Tuning a minibinder against a four-helix bundle protein

The starting design is a 70-residue minibinder that lays two helices against its target, a four-helix bundle protein. The structures here are computer models, so every effect on binding is a prediction and none is a measurement.

Target sequence: MAMRKDQIPDNKFTLPLDARELALYTRQITKNAKVFDLEIDASLPGQLRATADRIFFDIFGANDLRLDKPNEREERFKLQRHAVRLCTVLLAEIDMAKASYHLSGKRCSFWGNTVRDIRQRCRDWHESDAKRAKAL

Starting binder: MDEREREFIENLLEVLESFFETFSFYLQYNPGASPVEFIRHFMKRFRDRIGDQIEDFLEDEEEDERRRRR

The binder's first helix and the loop after it cover the target's K12 to R20 stretch, with binder F25, Y26 and Y29 gathered around target L17. The second helix brings binder R45 and R49 to the target's acidic D18 and E21, and a run of acidic side chains to target R107. Each variant is compared with the template, meaning the best design so far, and substitutions always refer to the binder.

1. Here's what Y26W+E37V is predicted to do to this binder: it lowers affinity sharply. In the template, Y26 rests against target T14 and L17, and E37 forms a salt bridge with target K12. The variant has no reliable modeled placement. Tryptophan may be too bulky and valine cannot keep the salt bridge, but either substitution could be responsible.

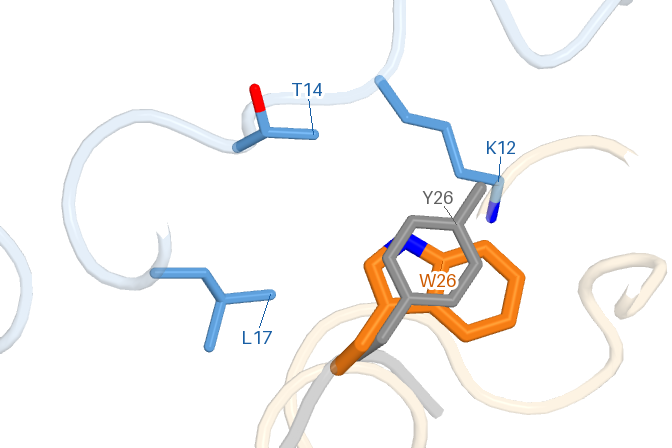
Y26W near target K12, T14 and L17, with the old side chain in gray, the new one in orange and the target's residues in blue. Here and below, any dashes link polar atoms that lie close in one sampled model; the text counts only contacts that most of the models share.

2. The R49Q+E55P form is predicted to grip the target far less tightly. R49 normally pairs with target E21, lies against target Y25 and hydrogen-bonds to target Q28, while E55 pairs with target R107. Both charges disappear, proline tends to disrupt a helix, and the model finds no convincing way to seat the binder. The effects of the two substitutions cannot be separated.

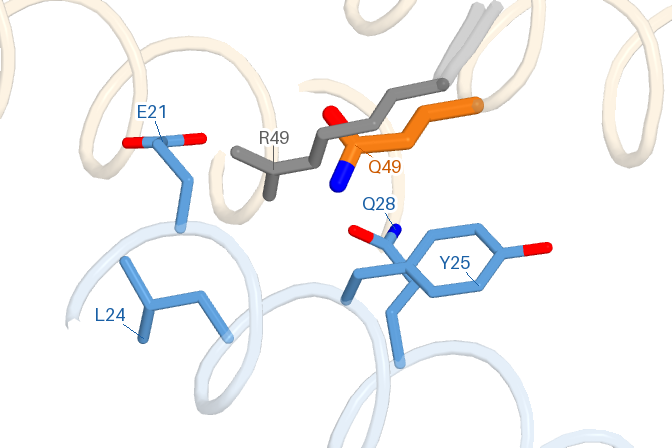
R49Q with target E21, L24, Y25 and Q28.

3. In the E59R variant, the predicted bond with the target is about as strong as in the template. E59 has no consistent partner. The arginine lands near target R107, a like charge, while binder R45 picks up contact with target E21. Position 59 may be exposed enough to tolerate the repulsion. The template stays.

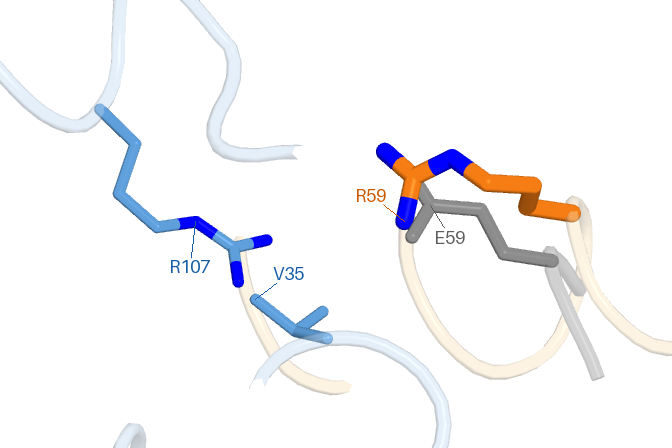
E59R with target V35 and R107.

4. R45M+R49K brings a large drop in predicted affinity, and the binder's position becomes uncertain. Methionine cannot replace the salt bridge from R45 to target D18. Lysine keeps the charge at 49, but lacks the broad, flat tip that lets arginine engage several neighbors such as target E21, Y25 and Q28. Either loss could matter.

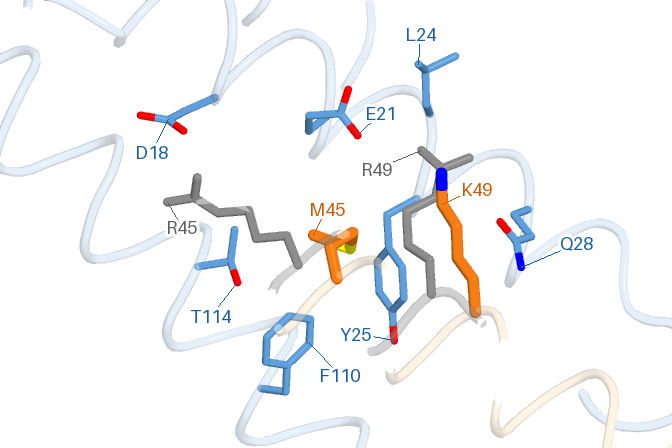
R45M+R49K with target D18, E21, Y25, Q28 and F110.

5. The E14R+R49K form is also expected to hold the target much more loosely, with no dependable binding geometry. E14 forms a salt bridge with target K31, so arginine there swaps an attraction for a likely repulsion. Every variant that replaces R49 has fared badly, which suggests the arginine matters, although each carries a second substitution.

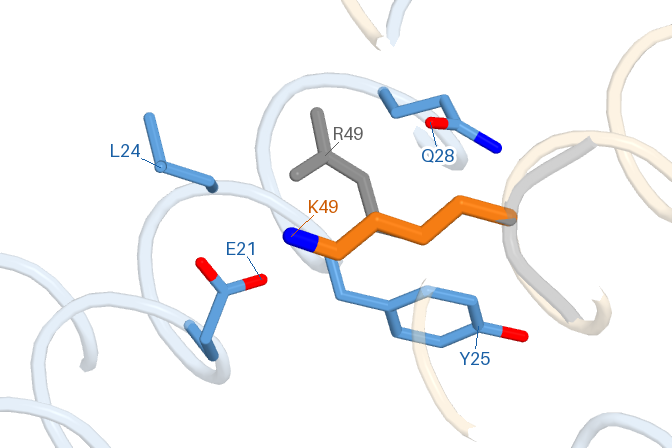
R49K, laid onto the earlier design's pose, with target E21, L24, Y25 and Q28.

6. In the S18Q variant, the predicted bond is stronger than in the template. Serine only grazes target R20, E21 and L24. Glutamine is long enough to settle against L24, and binder R49 gains contact with that leucine too. The gain probably comes from filling spare room with a side chain that is still polar at its tip. S18Q joins the template.

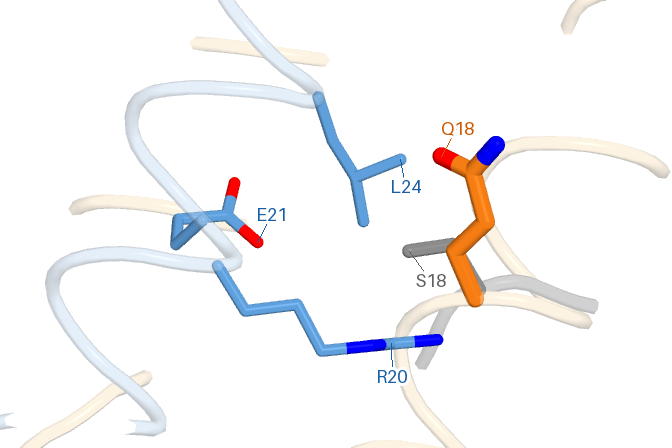
S18Q with target R20, E21 and L24.

7. Here's what F42M does in the model: it lowers affinity steeply. F42 sits against target L17, and with methionine in its place no trustworthy complex emerges. Both residues are hydrophobic, so the rigid, flat ring seems to be what counts, perhaps bracing the binder's own helices as well as covering the leucine.

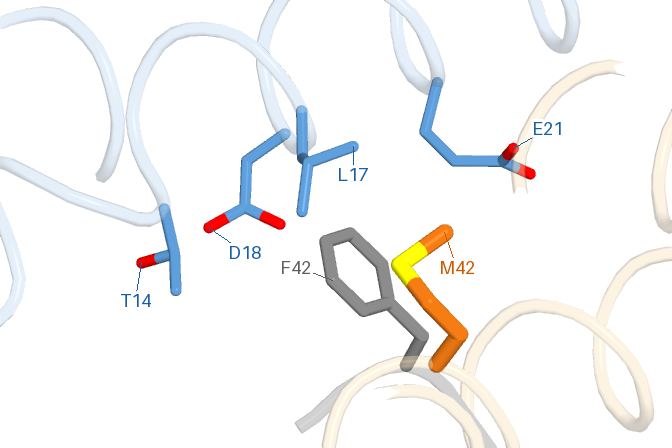
F42M with target T14, L17, D18 and E21.

8. The Y29L form is predicted to grip the target less tightly. In the current template, Y29 just brushes target F60. Leucine makes contact with target P16 and L17, but neighboring binder N30 loses its contact with target K12. The new packing may come at the expense of the loop's fit.

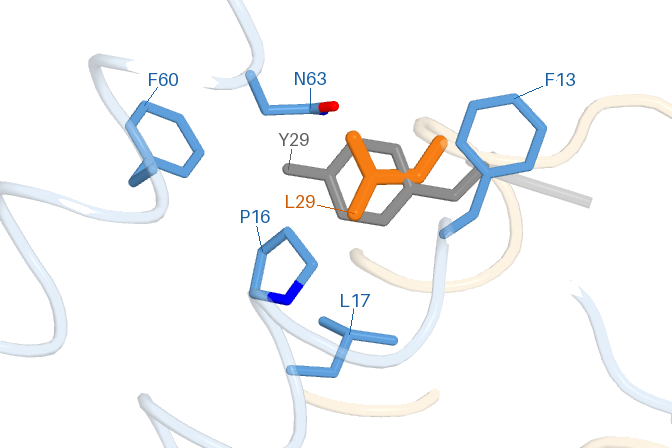
Y29L with target F13, P16, L17 and F60.

9. With F25Y+K44R, the computed bond is about as strong as before. Tyrosine lies against target L17 and R20 just as phenylalanine does, so there appears to be room for its hydroxyl. K44 only skims target F110, and the arginine finds no lasting partner. Neither substitution is kept.

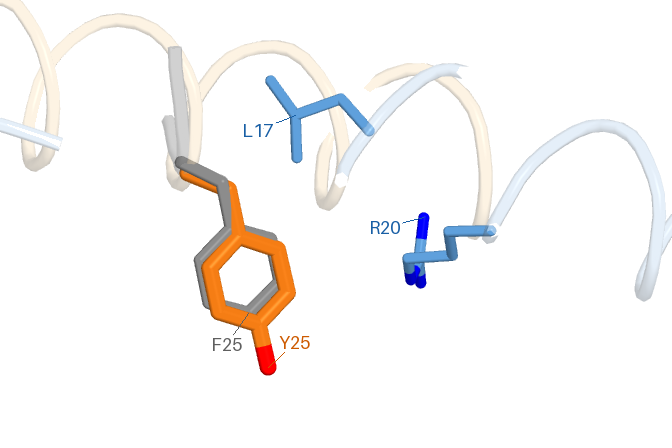
F25Y with target L17 and R20.

10. F25I+D52N lowers predicted affinity. Isoleucine still reaches target L17 and R20, and asparagine keeps the hydrogen bond from position 52 to target Y25, but the salt bridge to target R107 is gone. Binder N30 gains contact with target F13, while binder Y26 and H41 lose target T14 and binder R49 loses some contact with target Q28. The missing charge is a plausible cause, as is the missing ring.

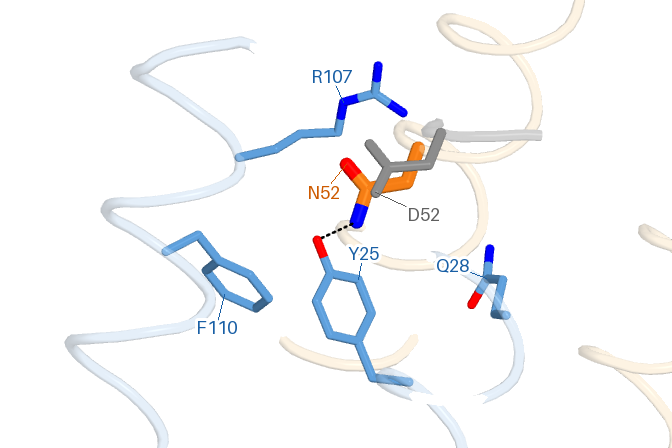
D52N with target Y25, Q28, R107 and F110.

11. The R45L form is expected to hold the target less tightly. In this template R45 leans on target E21. Leucine keeps that contact and adds target F110, and binder T22 also meets E21, so the contacts alone do not explain the decline. One possibility is that a positive charge is useful this close to the target's acidic D18 and E21.

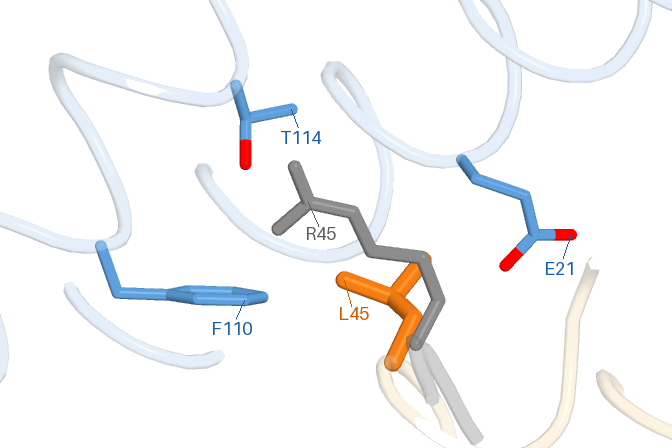
R45L with target E21, F110 and T114.

12. In the Y26F variant, the modeled bond is stronger than in the template. The ring stays against target T14 and L17, shedding only its hydroxyl. Nearby, binder N30 gains a hydrogen bond to the backbone of target F13, and binder F42 reaches target D18. A fully nonpolar ring apparently lets this region nestle closer. Y26F is carried forward.

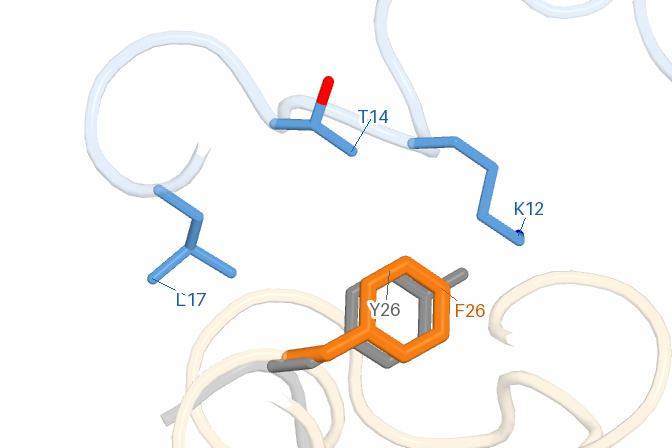
Y26F with target K12, T14 and L17.

13. Here's what R45K+D56Q does to predicted affinity: it raises it. R45 had been touching target E21 and hydrogen-bonding to target T114, whereas lysine lies along target D18 and forms a salt bridge with target D117, despite the like charge of target R121 nearby. Q56 rests against target R107, giving up the aspartate's salt bridge there and its hydrogen bond to target N32. The whole binder shifts, bringing its N11 and E14 into hydrogen bonds with target Q28 and loosening its contacts with target R20 and L24 through T22 and R49. Neither substitution can take the credit alone, and both enter the template.

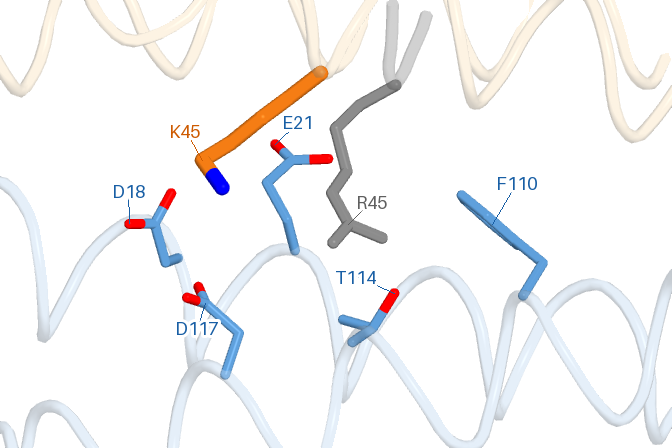
R45K with target D18, E21, F110, T114 and D117.

14. The Y29M form is predicted to grip less tightly. Y29 now rests on target F13, while methionine turns to target F60. Binder T22, F25 and H41 gain contacts, but binder N30 loses both target K12 and its hydrogen bond to the backbone of target F13. As with leucine, the loop suffers, suggesting that tyrosine helps hold it in place.

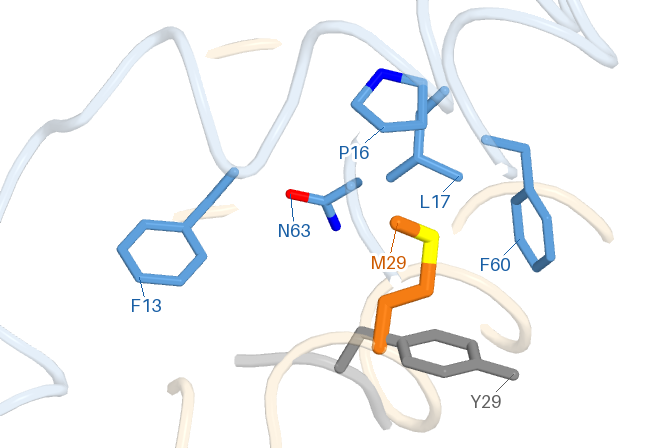
Y29M with target F13, P16, L17 and F60.

15. In the N11Q+F26G variant, the predicted bond is far weaker than in the template. Glutamine keeps the backbone hydrogen bond between position 11 and target Q28, though it lies less closely against that residue. Glycine leaves target T14 and scarcely reaches target L17. Binder T22 gains contacts, but binder E21 and F25 lose target R20, and binder E14 loses its hydrogen bond to target Q28. Swapping a ring for helix-weakening glycine is the likelier cause, though it is not tested alone.

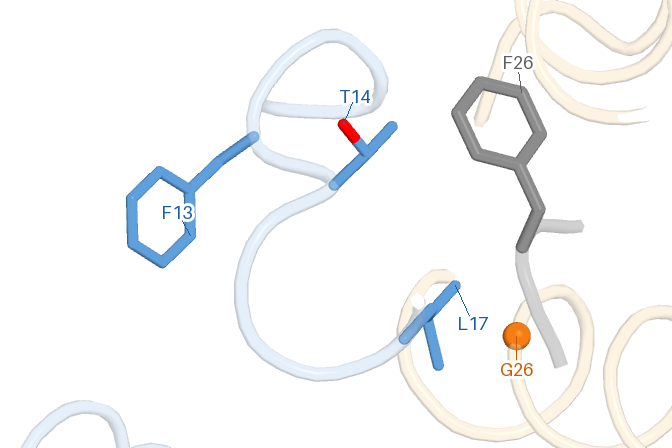
F26G with target F13, T14 and L17.

16. T22V cuts predicted affinity sharply. Threonine touches target L17 and hydrogen-bonds to target E21. Valine is nearly the same shape and touches both, but has no hydroxyl, and binder N30 also loses its hold on target K12 and F13. Covering a carboxylate without offering it a hydrogen bond is probably costly.

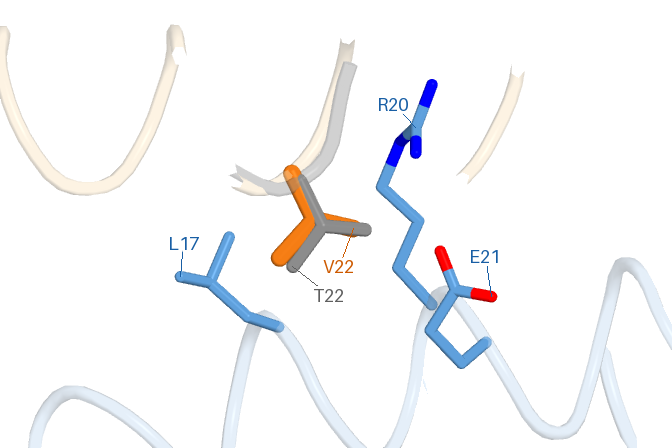
T22V with target L17, R20 and E21.

17. The R4V form is expected to grip the target about as tightly as the template. Neither side chain makes a regular contact, which fits a position outside the interface. Binder R49 loses contact with target F110 at no evident cost. The template is unchanged.

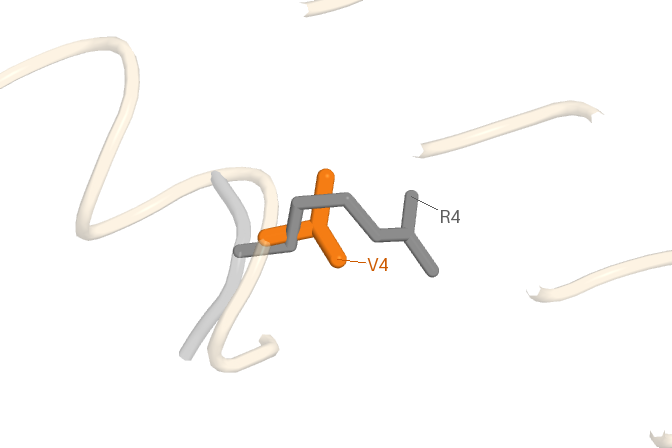
R4V, with no target residue close enough to be drawn.

18. In the Q53V variant, the computed bond is much weaker. Q53 hydrogen-bonds to target Q28, and valine can only lean against it. Binder N11 and E14 lose their hydrogen bonds to Q28 as well, and new contacts from binder T22 and Y29 do not compensate. Q53 seems to support a polar network that ties both binder helices to one target residue.

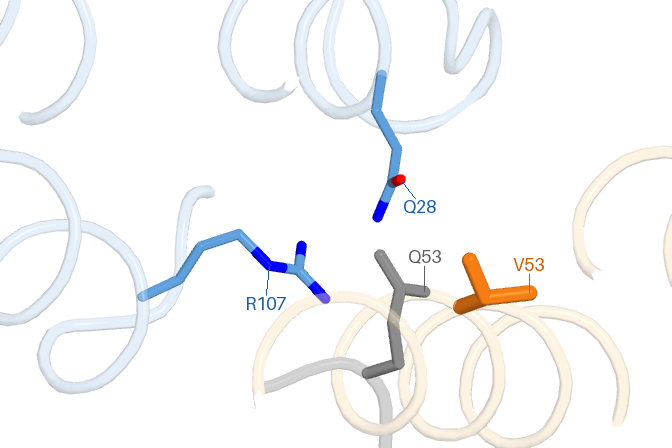
Q53V with target Q28 and R107.

The best design is variant 13, which carries S18Q+Y26F+R45K+D56Q. Its interface is modeled with confidence, and it is predicted to bind far better than the starting design.

Final binder: MDEREREFIENLLEVLEQFFETFSFFLQYNPGASPVEFIRHFMKKFRDRIGDQIEQFLEDEEEDERRRRR

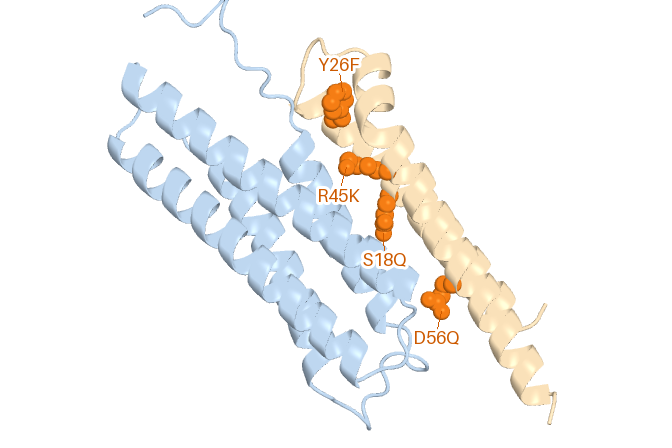
The final complex, with the target in pale blue, the binder in pale orange and the side chains that differ from the start as orange spheres.

So what does this target want? Around its T14 and L17, the predictions favor aromatic rings: phenylalanine at binder positions 26 and 42, and phenylalanine or tyrosine at 25. They also favor tyrosine at 29, next to the N30 loop contact with target K12 and F13, and glutamine at 18 to reach target L24.

The rest of the site is best met with polar side chains. The models favor a hydroxyl at binder position 22 for target E21, and glutamine at 53 working with binder N11 and E14 around target Q28. They prefer a positive charge at 45, with lysine there and glutamine at 56 supported as a pair. Binder R49 and D52, which pair with target E21 and R107, look worth keeping, though that evidence comes from double substitutions.

Binder positions 4, 44 and 59 appear tolerant. The predictions argue against replacing the interface rings with nonaromatic side chains, and against trading a hydrogen bond or a useful charge for extra hydrophobic contact, even when the new side chain seems to fit.